The target is a Fibrobacter protein containing a helix-turn-helix (HTH) domain, and the sequence used here may cover just one domain of it.

Target sequence: MSQQNVTVKIGERQKLILNIVKENPNILQTELAERLEVRRETIYRDMKKLVDAGILSRSDSDKKCTWKVVEKF

The binder is an antibody Fv, with residues numbered sequentially along each chain rather than by an antibody scheme.

Starting design: VH: QVQLVQSGAEVKKPGSSVKVSCKASGGSFSISRGYISWVRQAPGQGLEWMGGIYPNFGITNYAQKFQGRVTITADESTSTAYMELSSLRSEDTAVYYCARPILLDNSAVWGQGTTVTVSS VL: DIQMTQSPSSVSTSVGDRVTITCRASQDIDDDLAWYQQKPGKAPKLLIYDADTLGSGVPSRFSGSGSGTDFTLTISTLQPEDFATYYCQQYFDFSLTFGGGTKVDIK

A model of the two together, with the target as the first chain:
Amino acid sequence: MSQQNVTVKIGERQKLILNIVKENPNILQTELAERLEVRRETIYRDMKKLVDAGILSRSDSDKKCTWKVVEKF
Amino acid sequence: QVQLVQSGAEVKKPGSSVKVSCKASGGSFSISRGYISWVRQAPGQGLEWMGGIYPNFGITNYAQKFQGRVTITADESTSTAYMELSSLRSEDTAVYYCARPILLDNSAVWGQGTTVTVSS
Amino acid sequence: DIQMTQSPSSVSTSVGDRVTITCRASQDIDDDLAWYQQKPGKAPKLLIYDADTLGSGVPSRFSGSGSGTDFTLTISTLQPEDFATYYCQQYFDFSLTFGGGTKVDIK
Repeated sequence: MSQQNVTVKIGERQKLILNIVKENPNILQTELAERLEVRRETIYRDMKKLVDAGILSRSDSDKKCTWKVVEKF
Repeated sequence: QVQLVQSGAEVKKPGSSVKVSCKASGGSFSISRGYISWVRQAPGQGLEWMGGIYPNFGITNYAQKFQGRVTITADESTSTAYMELSSLRSEDTAVYYCARPILLDNSAVWGQGTTVTVSS
Repeated sequence: DIQMTQSPSSVSTSVGDRVTITCRASQDIDDDLAWYQQKPGKAPKLLIYDADTLGSGVPSRFSGSGSGTDFTLTISTLQPEDFATYYCQQYFDFSLTFGGGTKVDIK
């Protein structure tokens, strides 16, 4: 049995991204950029950071990308 | 090009309030969609963040120092954001800026600044 | 609010010198940090964003580095137009706090 007391801090923009992704797991990254009114590169960097941190994962099935948020977020 | 145009200079007495406007024009910029920040700078001093508004998400944030004295709003129909600072003191003499954060198009957009002078 | 501590508060220097300015955040802000240049009577101008990425139209003598809590702005070969005040700003959260500024003056 293991316990983790590590708190992963994410930025306010990243919190907004996670909330949107939870509601629409198939959202395009370009649509995220439009909704937050930021550059697409900003979204790409944020999504990569969330994936690298283990908070977000991507599943490519057929022609559709589906995002999954780790349940704790 | 996107521009933020602020209302003109104001001279105020202590104890009164000031409301500064910030109108967005040009480009595809929308006051209702992006984060608008208010920053002030007293003479000879540094930049001080006061608060901001993100209308698309119903978010309004205020710096702890100004909580209770500052109100930030946006009017989508006129593409205008407002910052109202109440209970003015001489220490509130400053240039007040509205700005779009850096997260948009590799640049930050700043208004021209509004000088507010508080004196009796 | 996230505190940004900037140093030095001023530096007296000459054209051609290398200038280094540092900024420390009170918590990990990843790379959500910008550097601005401000000249008297003017609004700040963006130099660097995401800690190390040059803003549009900014000369390559400006560079940024760092992540987490410690950040550096470097001017490799100071030009006459670079005498100004420089500020860091974090945007990890929506409180968008600034460092105290560094005035770069002619020696």

The site on the target includes a loop from Lys9 to Gly11, the helical residues Glu12, Arg13 and Gln14, and a hydrophobic patch of Leu16, Ile20 and Leu36 beside Arg35. It continues through a loop from Glu37 to Arg39 and onto a helix carrying Arg45, Asp46 and Lys49.

Every structure and binding outcome here comes from computation, not measurement. Each variant is built from the best design so far, called the working design, and compared with it.

## Heavy-chain 54, light-chain 31 and 32

The first variant puts leucine in place of heavy-chain Tyr54, histidine in place of light-chain Asp31 and threonine in place of light-chain Asp32. Tyr54 rests against the target's Leu16 and hydrogen-bonds to its Leu36 backbone. Asp31 forms salt bridges with the target's Arg45 and Lys49, and Asp32 with its Arg13.

Against the working design, these swaps lower predicted affinity. No reliable pose emerges. Losing a hydroxyl and negative charges that had partners could explain it, but no swap can be singled out.

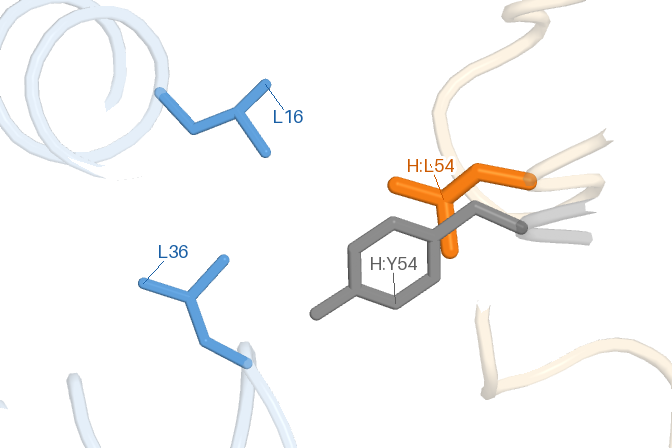
Leucine in place of heavy-chain Tyr54 near the target's Leu16 and Leu36, with the old side chain gray, the new one orange and target residues blue. The close-ups each come from a single predicted structure, whose polar contacts are dashed; the discussion ignores those that don't recur across predictions.

## Heavy-chain 35

Phenylalanine goes in place of heavy-chain Tyr35, which has no steady contact with the target.

The predicted result is a loss in affinity, and the binder's placement becomes uncertain. Target contacts don't explain this, though the hydroxyl may support the antibody's own loops.

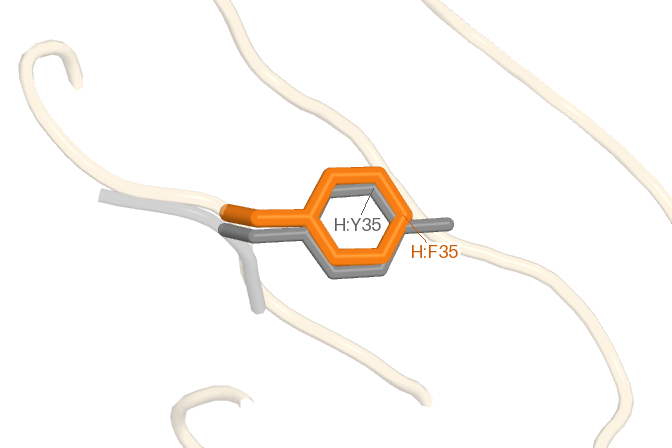
Phenylalanine in place of heavy-chain Tyr35, with no target residue close enough to draw.

## Light-chain 92

Tyrosine goes in place of light-chain Phe92, which lies along the target's Lys9, Ile10 and Gly11 and shares a backbone hydrogen bond with its Glu12.

This variant is modelled as a badly compromised binder, with no dependable pose. Tyrosine adds only a hydroxyl, so the fit against this loop may leave little room for a polar tip.

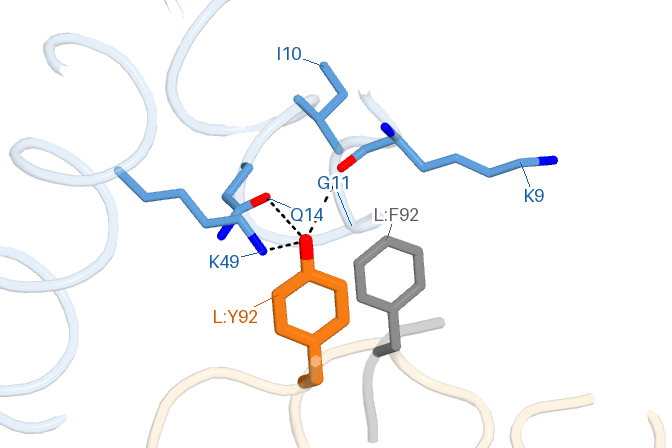
Tyrosine in place of light-chain Phe92, with the target's Lys9, Ile10, Gly11, Gln14 and Lys49.

## Heavy-chain 34 and 54, light-chain 92

Asparagine goes in place of heavy-chain Gly34, whose backbone hydrogen-bonds to the target's Glu37. With it come leucine in place of heavy-chain Tyr54, by the hydrophobic patch, and isoleucine in place of light-chain Phe92, on the target's Lys9 loop.

Predicted affinity falls far below the baseline, and no convincing complex forms. Removing flat aromatic rings may spoil the packing, or asparagine may crowd the space at glycine.

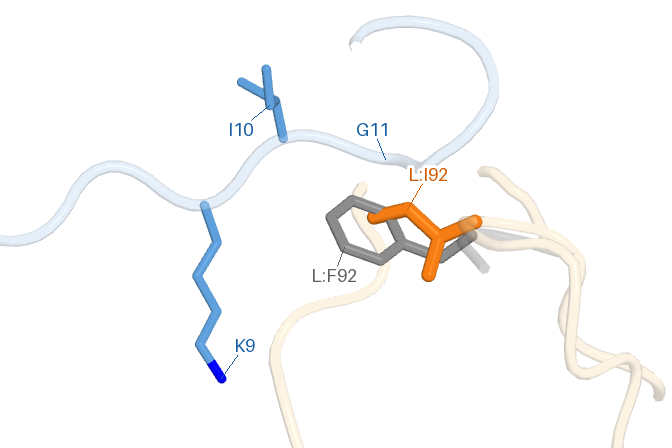
Isoleucine in place of light-chain Phe92, laid onto the earlier pose beside the target's Lys9, Ile10 and Gly11.

## Heavy-chain 59, light-chain 53 and 96

This variant has arginine in place of heavy-chain Ile59, isoleucine in place of light-chain Thr53 and tryptophan in place of light-chain Leu96. Ile59 grazes the target's Leu16, while the others make no lasting target contact.

The prediction is a large loss in affinity, with the pose unresolved. A charge beside the hydrophobic patch or added bulk within the antibody could be responsible.

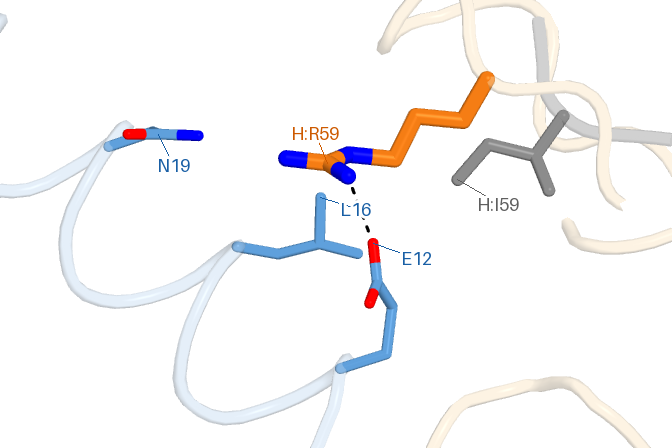
Arginine in place of heavy-chain Ile59, near the target's Glu12, Leu16 and Asn19.

## Light-chain 32

Tryptophan goes in place of light-chain Asp32, which forms a salt bridge with the target's Arg13.

The variant is predicted to be a greatly improved binder, and it becomes the working design. Trp32 packs against the target's Gly11, Arg13 and Gln14, and heavy-chain Asn56 gains a hydrogen bond to the target's Arg35 backbone. Glycine leaves backbone exposed, and arginine and glutamine offer long side chains for a ring to lie on. Covering that surface seems to be worth more than an exposed ion pair.

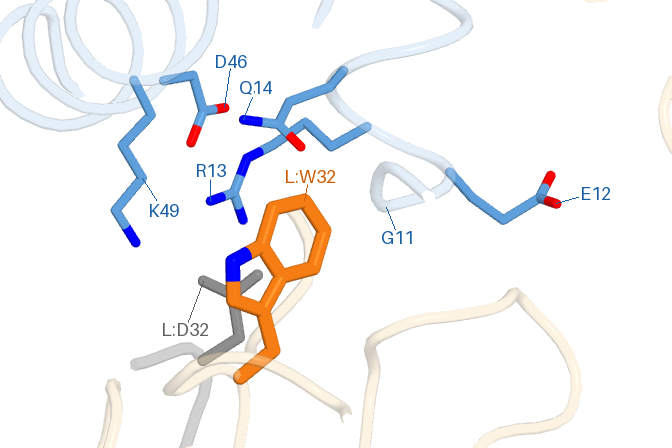
Tryptophan in place of light-chain Asp32, with target residues including Gly11, Arg13 and Gln14.

## Heavy-chain 56 and 103, light-chain 93

Serine goes in place of heavy-chain Asn56, glutamate in place of heavy-chain Leu103 and serine in place of light-chain Asp93. In the working design, Asn56 hydrogen-bonds to the target's Arg35 backbone, the Leu103 backbone bonds to its Arg13, and Asp93 just brushes its Glu12.

Together the swaps raise predicted affinity, and all three join Trp32 in the working design. Ser56 only skims the target's Arg35, Glu103 packs against Val38, and Ser93 settles against Glu12. Heavy-chain Ile59 now packs on the target's Leu16, and the light-chain Phe94 backbone bonds to its Glu12. Removing an acid beside Glu12 may ease repulsion, but this variant alone cannot assign credit.

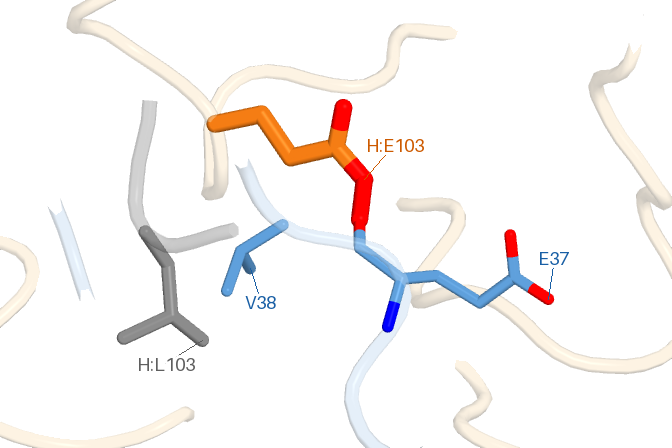
Glutamate in place of heavy-chain Leu103 near the target's Glu37 and Val38, with the old binder laid onto the new pose.

## Light-chain 32 again

Aspartate goes in place of light-chain Trp32, whose ring covers the target's Gly11, Arg13 and Gln14.

The computed outcome is a loss in affinity. Asp32 makes salt bridges with the target's Arg13 and Lys49, and light-chain Asp30 gains packing against Lys49. Even so, charge pairing apparently cannot replace the ring's broad contact.

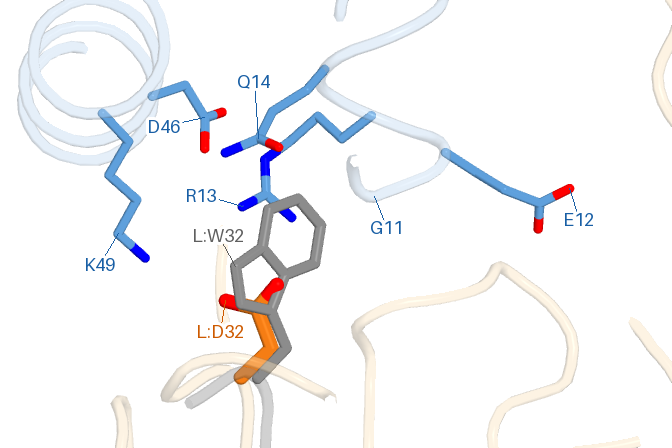
Aspartate in place of light-chain Trp32, with target residues including Gly11, Arg13, Gln14 and Lys49.

## Light-chain 31

Glutamate goes in place of light-chain Asp31, which pairs with the target's Arg45 and Lys49.

This variant is expected to be a much poorer binder. Glu31 packs and pairs with Lys49 but loses Arg45, and neighboring Trp32 loses its packing on the target's Gly11, Arg13 and Gln14. The charge is unchanged, so the extra length probably upsets how this loop sits.

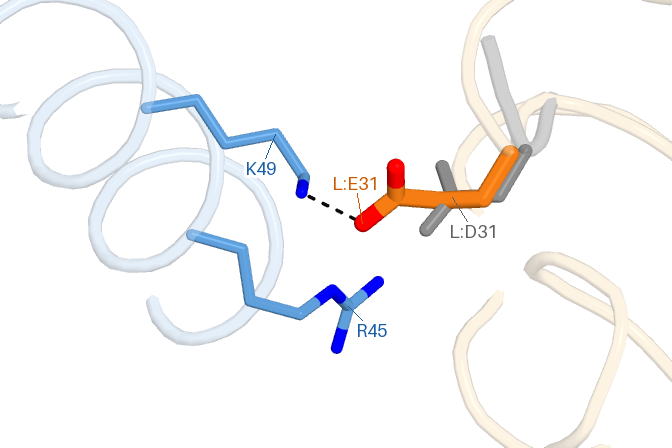
Glutamate in place of light-chain Asp31, beside the target's Arg45 and Lys49.

## Light-chain 31 again

Now tryptophan goes in place of light-chain Asp31, the acid bridging the target's Arg45 and Lys49.

Relative to the working design, this sharply lowers predicted affinity. Trp31 leans on Arg45, but the salt bridges are gone. Taken with the glutamate result, this suggests the position needs both negative charge and a short reach.

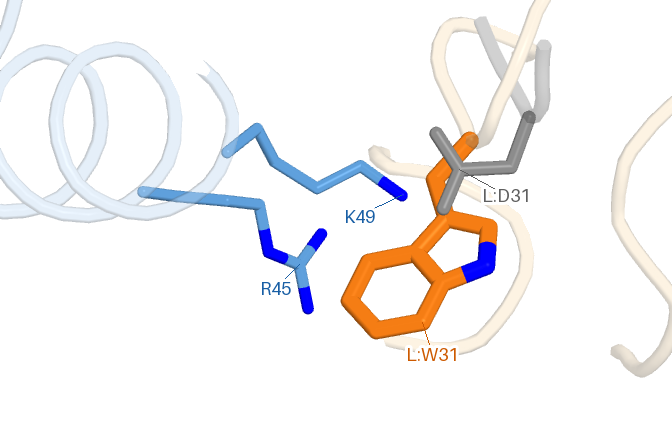
Tryptophan in place of light-chain Asp31, beside the target's Arg45 and Lys49.

## Light-chain 32, 53 and 96

All in the light chain, aspartate goes in place of Trp32, isoleucine in place of Thr53 and tyrosine in place of Leu96. Of the old residues, only Trp32 steadily touches the target, at Gly11, Arg13 and Gln14.

The model gives a large loss in affinity. Asp32 pairs with the target's Arg13, Ile53 hardly reaches its Arg45, and Tyr96 finds no stable partner. The aspartate swap alone cost less, so the others may add harm in ways the contacts don't show.

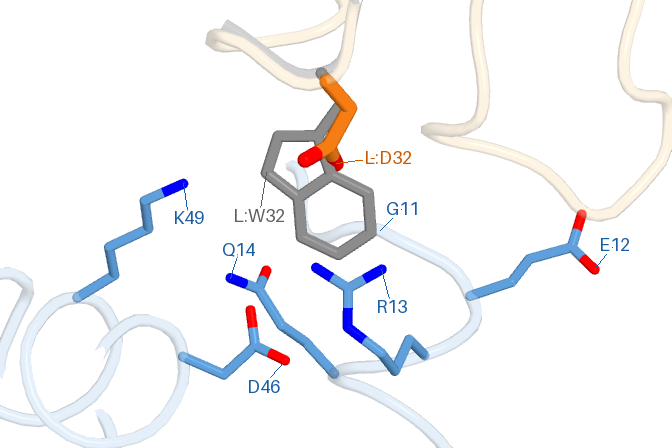
Aspartate in place of light-chain Trp32, with the target's Gly11 to Gln14, Asp46 and Lys49.

## Heavy-chain 56, light-chain 28 and 30

Alanine goes in place of heavy-chain Ser56, proline in place of light-chain Asp28 and glycine in place of light-chain Asp30. Ser56 lightly touches the target's Arg35, Asp28 has no steady contact, and Asp30 pairs with the target's Lys49.

The variant is modelled as a far weaker binder and cannot be placed reliably. Besides removing a salt bridge, the light-chain swaps could reshape the loop carrying Asp31 and Trp32.

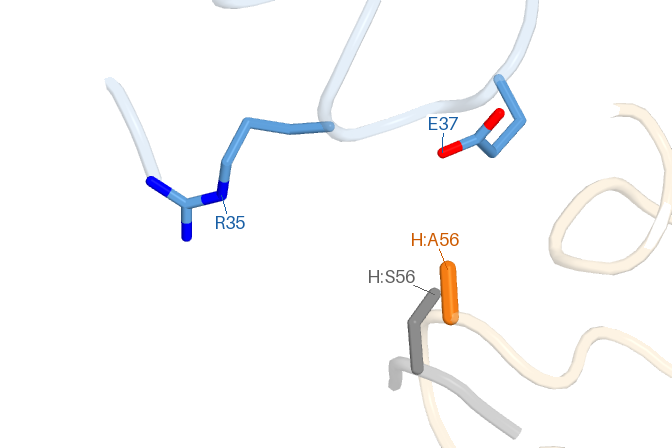
Alanine in place of heavy-chain Ser56, near the target's Arg35 and Glu37.

## Light-chain 93

Aspartate goes in place of light-chain Ser93, which sits against the target's Glu12.

Predicted affinity drops far below that of the working design. Asp93 keeps only a glancing contact with Glu12, and the backbone hydrogen bond from light-chain Phe94 to Glu12 disappears. Repulsion between the acids is the likely cause. This lone reversal suggests that Ser93 contributed to the earlier three-swap gain.

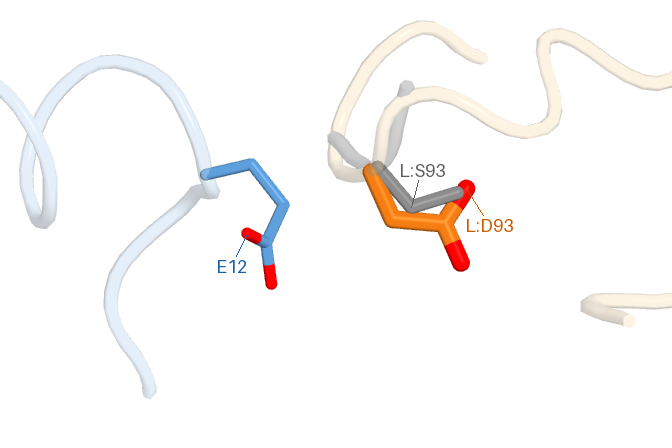
Aspartate in place of light-chain Ser93, beside the target's Glu12.

## Heavy-chain 106, light-chain 30 and 32

Glutamate goes in place of heavy-chain Asn106, which rests on the target's Arg39. In the light chain, lysine goes in place of Asp30, the partner of the target's Lys49, and aspartate in place of Trp32, which covers its Gly11, Arg13 and Gln14.

The prediction is a steep loss in affinity, with no trustworthy pose. Setting lysine near lysine while removing the ring is a plausible cause, and the effect of Glu106 cannot be separated.

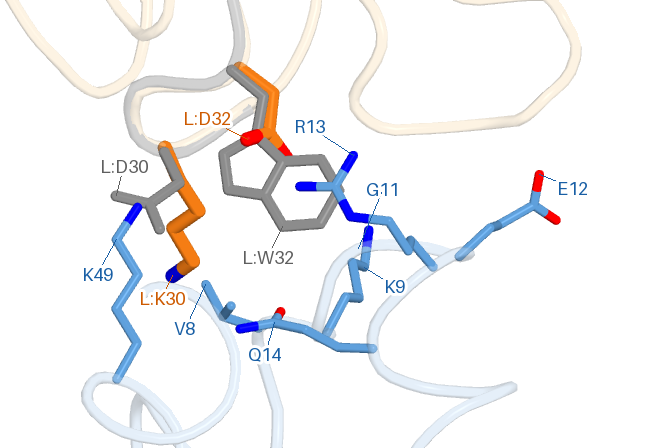
Aspartate in place of light-chain Trp32 and lysine in place of light-chain Asp30, laid onto the earlier pose near target residues including Gly11, Arg13, Gln14 and Lys49.

## Heavy-chain 33 and 57, light-chain 93

Tyrosine goes in place of heavy-chain Arg33, tryptophan in place of heavy-chain Phe57 and aspartate in place of light-chain Ser93. Arg33 packs and forms a salt bridge with the target's Glu37, Phe57 nestles among its Leu16, Ile20, Arg35 and Leu36, and Ser93 meets its Glu12.

This variant is computed to be a severely compromised binder, without a settled pose. Asp93 alone gave a large predicted loss, so we learn little about the heavy-chain swaps.

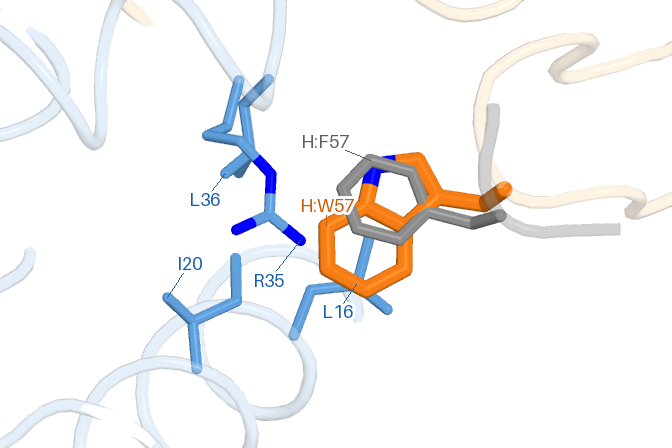
Tryptophan in place of heavy-chain Phe57, laid onto the earlier pose among the target's Leu16, Ile20, Arg35 and Leu36.

## Heavy-chain 105

Arginine goes in place of heavy-chain Asp105, which only grazes the target's Arg39.

Predicted affinity stays about at baseline, and the swap is not carried forward. Arg105 packs against the target's Glu41 and Thr42 and hydrogen-bonds to Thr42, but approaches the like charge of its Arg45. Heavy-chain Asn106 loses the target's Arg39, and light-chain Ser93 trades packing on Glu12 for a hydrogen bond. The gains and costs seem to cancel.

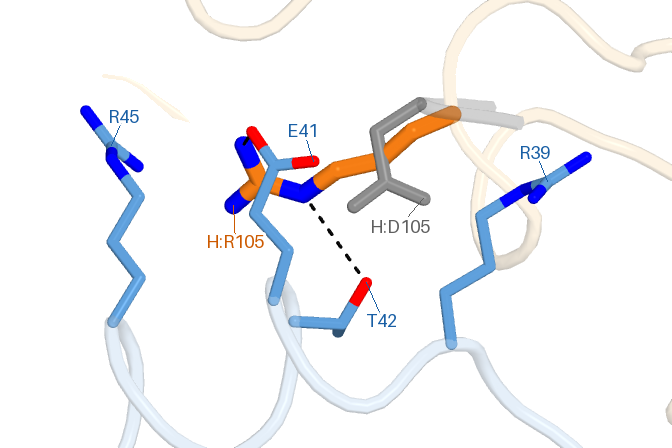
Arginine in place of heavy-chain Asp105, with the target's Arg39, Glu41, Thr42 and Arg45.

## Heavy-chain 33, light-chain 93 and 94

Lysine goes in place of heavy-chain Arg33, the partner of the target's Glu37. In the light chain, asparagine goes in place of Ser93, beside the target's Glu12, and tryptophan in place of Phe94, which packs on its Glu12 and Leu16 and bonds to Glu12 through the backbone.

The predicted outcome is a loss in affinity. Lys33 touches Glu37 without a salt bridge, Asn93 stays against Glu12, and Trp94 extends its packing to Arg13 but loses the hydrogen bond. The lost polar contacts may outweigh the added surface.

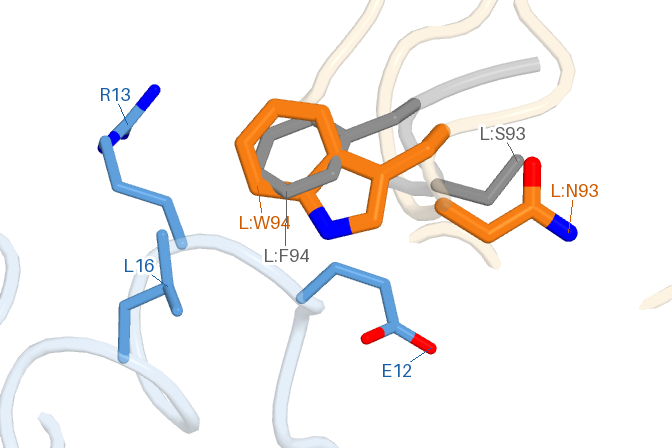
Tryptophan in place of light-chain Phe94 and asparagine in place of light-chain Ser93, with the target's Glu12, Arg13 and Leu16.

## What this target wants

The best design overall carries light-chain Trp32 and Ser93 with heavy-chain Ser56 and Glu103. It is predicted to bind far better than the starting design, with moderate confidence in the modelled interface.

Final design: VH: QVQLVQSGAEVKKPGSSVKVSCKASGGSFSISRGYISWVRQAPGQGLEWMGGIYPSFGITNYAQKFQGRVTITADESTSTAYMELSSLRSEDTAVYYCARPIELDNSAVWGQGTTVTVSS VL: DIQMTQSPSSVSTSVGDRVTITCRASQDIDDWLAWYQQKPGKAPKLLIYDADTLGSGVPSRFSGSGSGTDFTLTISTLQPEDFATYYCQQYFSFSLTFGGGTKVDIK

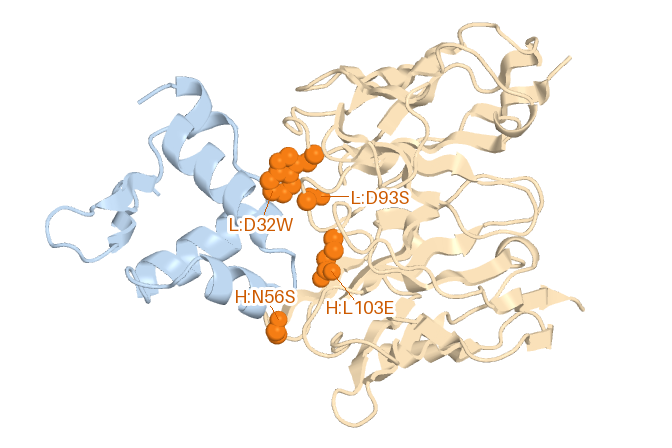
The whole final complex, with the target pale blue, the binder pale orange and the side chains that differ from the start as orange spheres.

In the light chain, the predictions favor tryptophan at 32 over the target's Gly11, Arg13 and Gln14, phenylalanine at 92 along its Lys9 loop, and small, neutral serine at 93 beside its Glu12. A short acid at 31 suits the target's Arg45 and Lys49, flanked by light-chain Asp30 and Asp50.

Heavy-chain Tyr54, Phe57 and Ile59 cover the hydrophobic patch, with light-chain Phe94 alongside. Heavy-chain Arg33 and Arg100 hold the target's Glu37, while Glu103 and Asn106 meet its Val38 and Arg39. None of these was changed alone, so their side-chain preferences are less certain.

The predictions argue against aspartate at light-chain 32 or 93, a longer or bulkier residue at light-chain 31, adding a hydroxyl at light-chain 92, and removing one at heavy-chain 35.